Variants of a minibinder against a bacterial HIRAN domain-containing protein

An isoleucine on a surface strand sits in the middle of this site on a bacterial HIRAN domain-containing protein, with other nonpolar side chains and three acidic ones around it. The binder is a 71-residue minibinder. Every structure and binding outcome here comes from computation, and none is measured.

Target sequence: MGSTGSGNFSDYKRNIGNADQGGDSGQDRCSKAFNSSLEEVQTCQYFTNHGIVPPIGTEVHVNFIRPRLAVTDSNGFCIGYLPTSFNYLKACMDDNFNYEGIVSSSSNNPLPFVSVDIVHI

Starting binder: LLILDLLMVDRRPTRAWVRFRITYPDGSTEIGRFVRVNAPPDAELEAVVRRAGRQYAREPGASRVEIRLPN

This is the structural model for those sequences.
């Protein structure tokens, strides 16, 4: 939100060239690689269209599909959503960070499950 | 010293995704996340893997890495 990165993002670091004084490692979180499981895999396009989850090694991309961050394959099919604890990435993406990754584990049984390793590019 | 045993390499036209089993100085192990590295089509596999492993040397507290590929 904030046009200047103001206080409503207390969990997000301000960013005016460290003008606010840095000391909030939250600015570095835009650059950190992470792993996450995906939510709602069972109902997303990829699974409903293919009947199976993507295998390990499937390249993925992060896209904002309001109101959530979706993880899609390279054809744009939604595989699942990032947990809302990653919603800070939207602000990062507004600052020209882009994210891609790869399926790090996946399983169809007993329920569809996908986890991804994501890096900024 | 970190010991990085190669688990997977997934080559793409200009990049590779590399995954290691990591052994820490205290002897504990874990499966690392995939690391993305530039990999020109003509790069030797060993060079690509070693480039990926060097990213772990940049972690706080890490001093050196030993990268081990299968024979």
């Amino acid at each position: 939100m904030g046009s200047t990165g103001s206080g409503n993002f207390s969990d997000y670091k301000r960013n005016i060239g460290n003008a606010d004084q840095g000391g909030d490692s939250g600015q570095d979180r835009c650059s950190k690689a992470f792993n996450s499981s995906l939510e709602e895999v069972q109902t997303c396009q990829y699974f409903t269209n293919h009947g199976i989850v993507p295998p390990i090694g499937t390249e993925v991309h992060v896209n904002f599909i309001r109101p959530r961050l979706a993880v899609t394959d390279s054809n744009g099919f939604c595989i699942g959503y990032l947990p809302t604890s990653f919603n800070y990435l939207k602000a990062c993406m507004d600052d020209n960070f882009n994210y891609e990754g790869i399926v790090s584990s996946s399983s169809n049984n007993p329920l569809p499950f996908v986890s991804v390793d994501i890096v900024h590019i | 010293l970190l010991i990085l045993d190669l688990l997977m390499v997934d080559r793409r036209p200009t990049r590779a995704w590399v995954r290691f089993r990591i052994t820490y100085p205290d002897g504990s192990t874990e499966i690392g996340r995939f690391v993305r590295v530039n990999a020109p089509p003509d790069a030797e596999l060993e060079a690509v893997v070693r480039r990926a492993g060097r990213q772990y040397a940049r972690e706080p507290g890490a001093s050196r890495v030993e990268i081990r590929l299968p024979n």

That isoleucine is target I102. Residues belong to the binder unless marked as the target's. Each design is built from and compared with the parent sequence, meaning the best design so far.

The L1->M, W17->R, F34->R variant is predicted to be a far weaker binder than the parent sequence. W17, on strand 2, hydrogen-bonds to target E59 and lies against target E100, G101, I102 and V119. Loop residue F34 covers target I56, I102, S104 and D117, while L1 makes no lasting contact. The variant cannot be placed reliably, perhaps because two charges replace rings on a partly nonpolar surface.

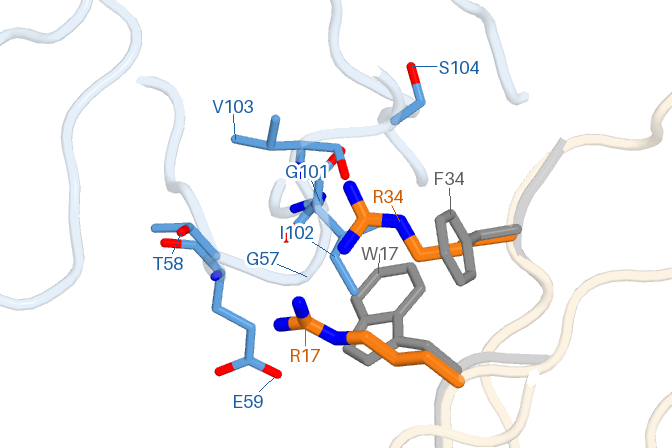
W17->R and F34->R near target E59, G101 and I102, with old side chains gray, new ones orange and target residues blue. Dashes in these pictures mark polar contacts in a single prediction; the text counts only contacts that most of the models share.

With D10->N and R12->K, the binder is a weaker predicted hit than the parent sequence. Both positions are on strand 1, where D10 grazes target G57 and I102, and R12 hydrogen-bonds to the backbone of target G57. Lysine keeps the charge but may miss that bond, though the new pose is too uncertain to tell.

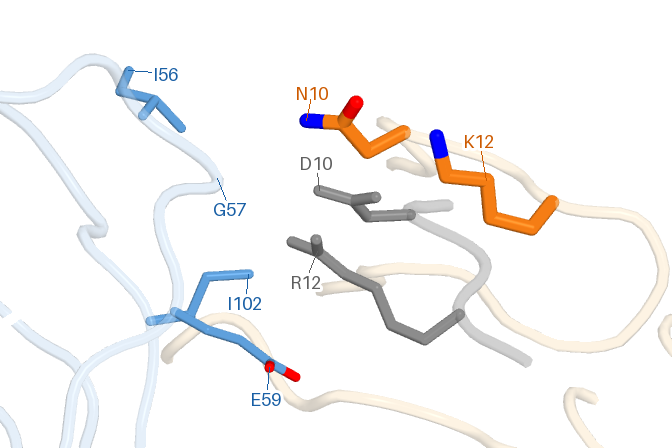
D10->N and R12->K near target G57, E59 and I102.

W17->R with F34->W leaves a far weaker binder in the prediction, with no dependable pose. Position 34 stays aromatic, but the indole over target G101 and I102 is gone. That loss, the extra bulk at 34, or both could be responsible.

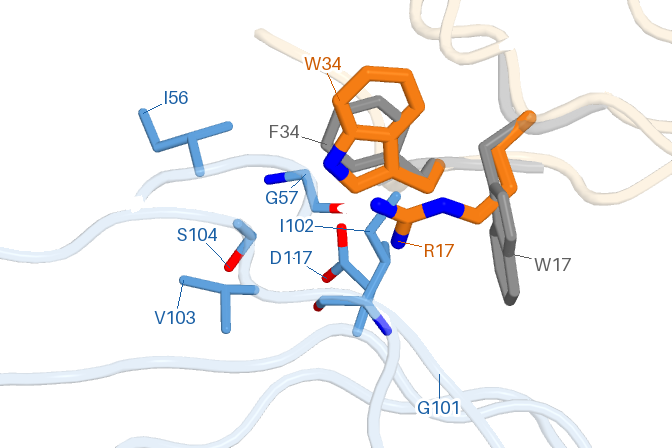
W17->R and F34->W near target I56, G101 and I102.

With R33->V, F34->E and R36->P in place, modelled binding is much weaker than for the parent sequence. Loop residue R33 rests on target D117, and R36, on strand 4, forms a salt bridge with target E100 while touching target V119 and I121. No clear pose emerges. Plausibly, glutamate is repelled by target D117, and proline both removes the salt bridge and disturbs the strand.

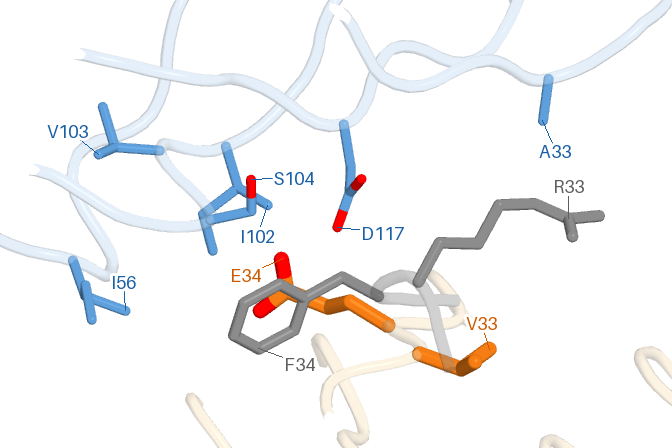
R33->V and F34->E near target A33, I102 and D117.

Summed up briefly, the prediction for M8->W with P60->L is far better, and this design becomes the parent sequence. On strand 1, W8 lies against target I56, as methionine does before it. Position 60, in the helix, has no steady target contact in either form. The binder shifts, and R33 now also reaches target A33, F34 and N35. The broader ring may help, or leucine may stabilize the helix, but the two effects cannot be separated.

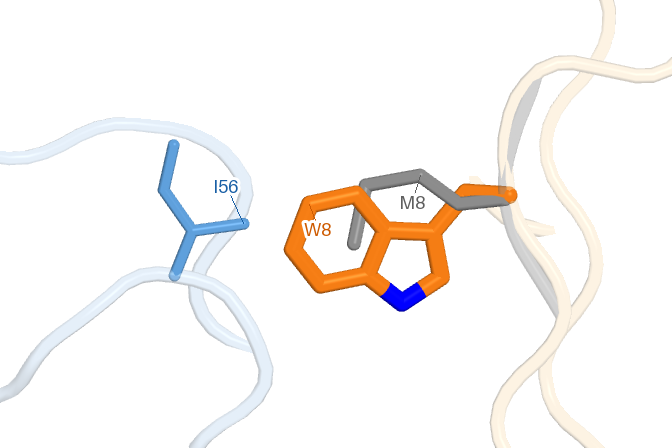
M8->W beside target I56.

The D10->K, F34->L variant is expected to bind far more weakly than the parent sequence. D10 only brushes target G57, whereas F34 has broad side-chain contacts and a backbone hydrogen bond to target D117. The new placement is unresolved. Leucine may cover the patch less well than a flat ring, and the lysine may also contribute.

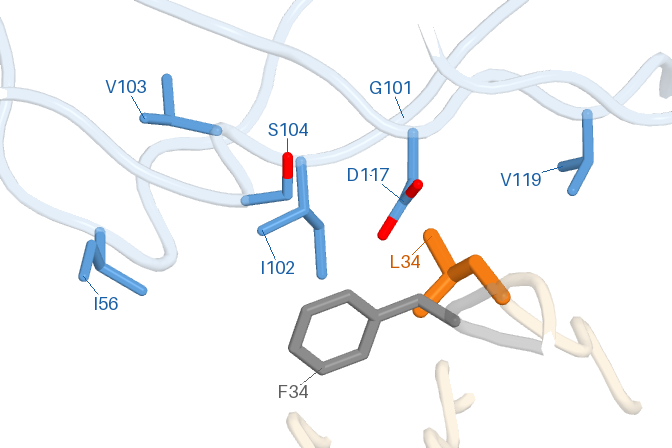
F34->L among target I56, I102, S104 and D117.

A binder carrying D10->L and F34->Q is a much weaker computed hit than the parent sequence and finds no convincing pose. Glutamine would bring a polar amide to target I56 and I102, a likely cost that a nonpolar residue at 10 does not offset.

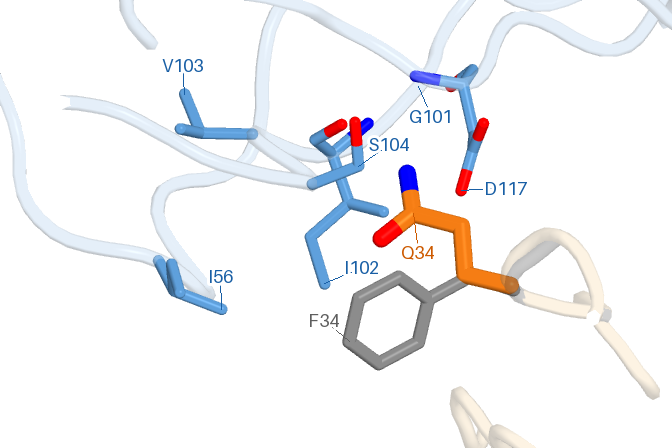
F34->Q among target I56, I102, S104 and D117.

W17->R with R33->K leaves the binder far weaker by prediction. F34 is retained, yet the pose is still uncertain. Arginine probably cannot replace the indole spanning target G101, I102 and V119, and lysine lacks the flat guanidinium group that R33 offers near target N35 and D117.

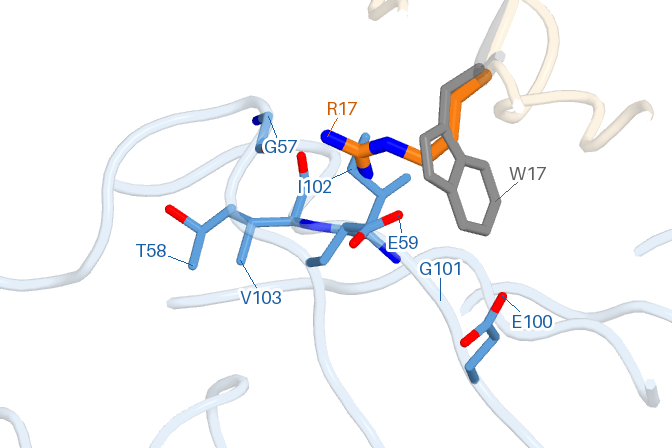
W17->R near target E59, E100, G101 and I102.

With W8->Y, R33->E and G61->L in place, predicted binding is far weaker than for the parent sequence. The parent's W8 touches target I56, and loop residue G61 has no steady partner. With no trustworthy pose, the cause is open: E33 may be repelled by target D117, or leucine may strain a turn suited to glycine.

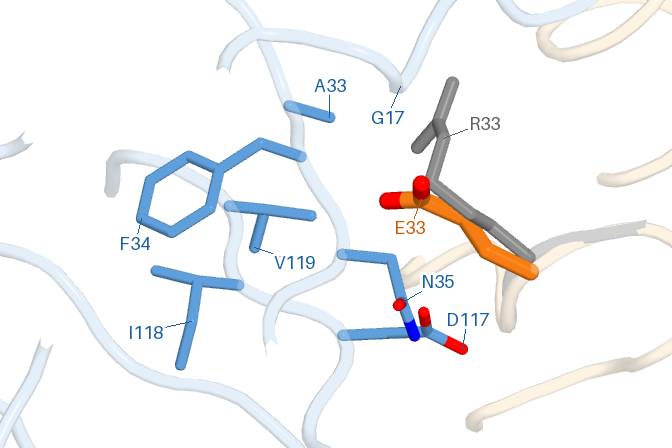
R33->E near target A33, F34, N35 and D117.

The short verdict on R19->L, E30->A and F34->L is a far worse prediction. R19, on strand 2, rests on target S104 and hydrogen-bonds to its backbone, a bond that a leucine side chain cannot make. E30, on strand 3, has no regular target contact. The variant cannot be positioned with confidence, and its shared F34->L change again casts suspicion on losing the ring.

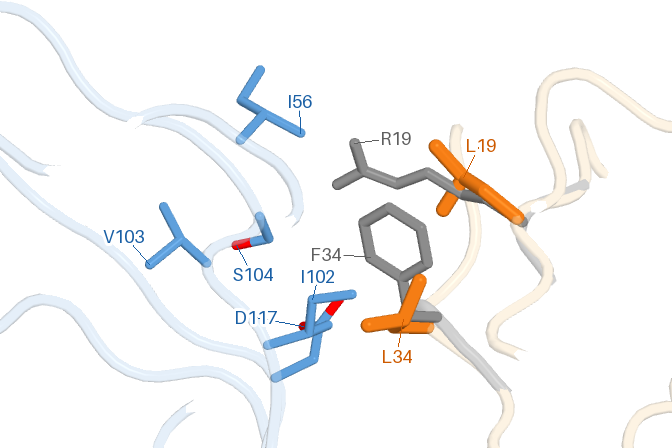
R19->L and F34->L near target I102, S104 and D117.

The W17->M, F34->R variant is modelled as a much weaker binder than the parent sequence, with no settled pose. Methionine is nonpolar but cannot donate the indole's hydrogen bond to target E59, and arginine seems a poor partner for target I56 and I102.

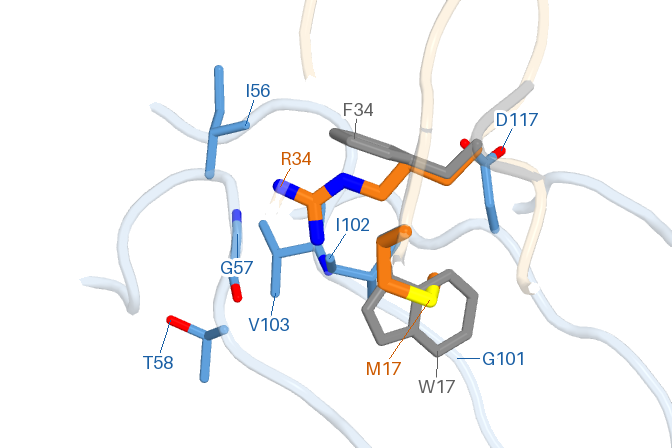
W17->M and F34->R near target I56, G101 and I102.

With D10->I and T14->D, the binder is a stronger predicted hit, and both changes are carried forward. D10 grazes target G57, while I10 lightly touches target G57 and I102. Loop position 14 has no steady contact before or after. The pose shifts, and W8 no longer holds against target I56. Removing a carboxylate beside nonpolar surface may help, but such slight contacts do not fully explain the gain.

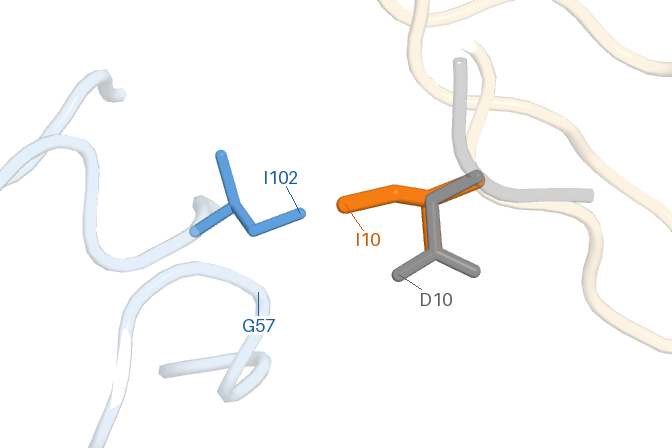
D10->I beside target G57 and I102.

L1->M, W8->M and Y56->Q leave a binder computed to be stronger, and it becomes the parent sequence. The pose moves again: M8 meets target I56, and I10 settles against target G57. Position 1 and helix position 56 still lack steady contacts. Flexible methionine may suit this pose better than tryptophan, although the other changes could act through the fold.

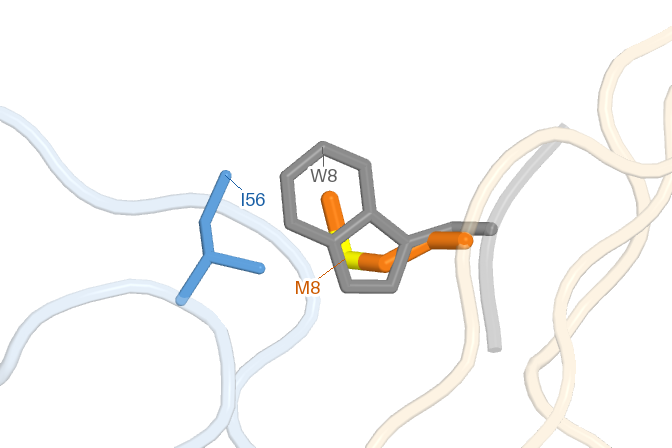
W8->M beside target I56.

With W17->L and F34->W in place, expected binding is far weaker than for the parent sequence. Both positions stay hydrophobic, yet no reliable pose results. Leucine gives up the hydrogen bond to target E59, and tryptophan may be too large between target I56 and D117, suggesting that hydrophobicity alone is insufficient.

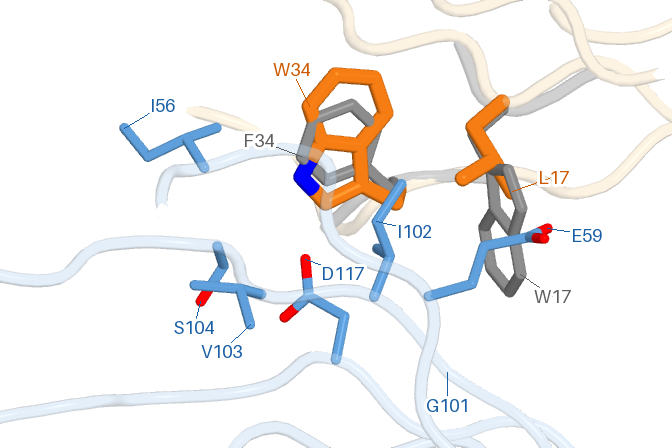
W17->L and F34->W near target I56, E59, I102 and D117.

In short, W17->G, R33->D and R36->I are predicted to be far worse. The variant's placement is unclear, but each change has a plausible cost. Glycine removes the indole, aspartate puts like charge near target D117, and isoleucine cannot keep the salt bridge from R36 to target E100.

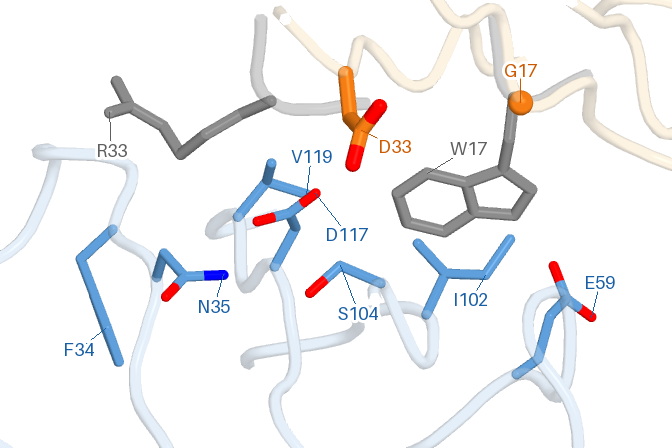
W17->G and R33->D near target N35, E59, I102 and D117.

The R33->I, F34->G variant is predicted to be a far weaker binder than the parent sequence. In a shifted pose, I33 touches target A33, F34 and D117, whereas R33 touches target F34, N35 and D117. G34 keeps the backbone hydrogen bond to target D117 but loses all of the ring's packing. The backbone bond alone therefore appears insufficient, though the change at 33 may share the blame.

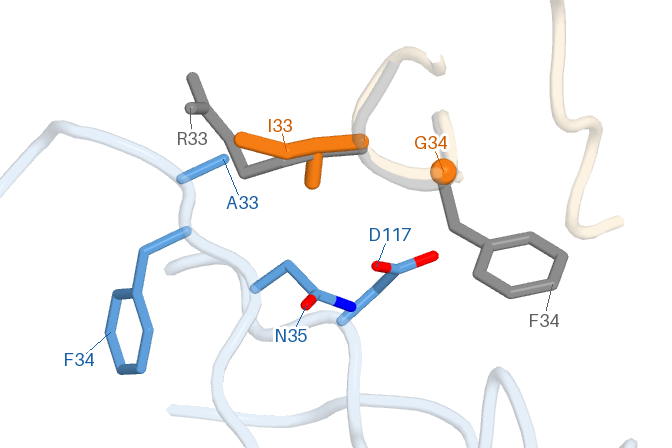
R33->I and F34->G near target A33, F34, N35 and D117.

The best design overall is the one produced by L1->M, W8->M and Y56->Q. It differs from the start by L1->M, D10->I, T14->D, Y56->Q and P60->L, is predicted to bind far better, and has a confidently modelled interface.

Final binder: MLILDLLMVIRRPDRAWVRFRITYPDGSTEIGRFVRVNAPPDAELEAVVRRAGRQQARELGASRVEIRLPN

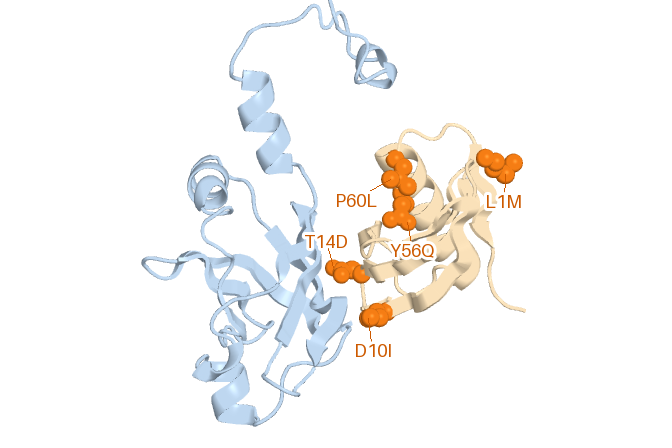
The final complex, with the target pale blue, the binder pale orange and side chains that differ from the start shown as orange spheres.

The predictions favor two aromatic residues over target I102: tryptophan at 17, which also hydrogen-bonds to target E59, and phenylalanine at 34, which reaches target I56 and bonds through its backbone to target D117. Arginines surround them. R12 and R15 pair with target E59, R36 pairs with target E100, R33 lies on target D117, and R12 and R19 bond to the backbone of target G57 and S104, respectively. At the edge, the favored design has methionine at 8 against target I56, where tryptophan also serves in an earlier pose, and isoleucine at 10 against target G57.

The predictions disfavor replacing either ring, even with another hydrophobic residue, giving up the contacting arginines, or putting acids at 33 or 34 near target D117. Because every design combines changes, these preferences are inferred from the series as a whole.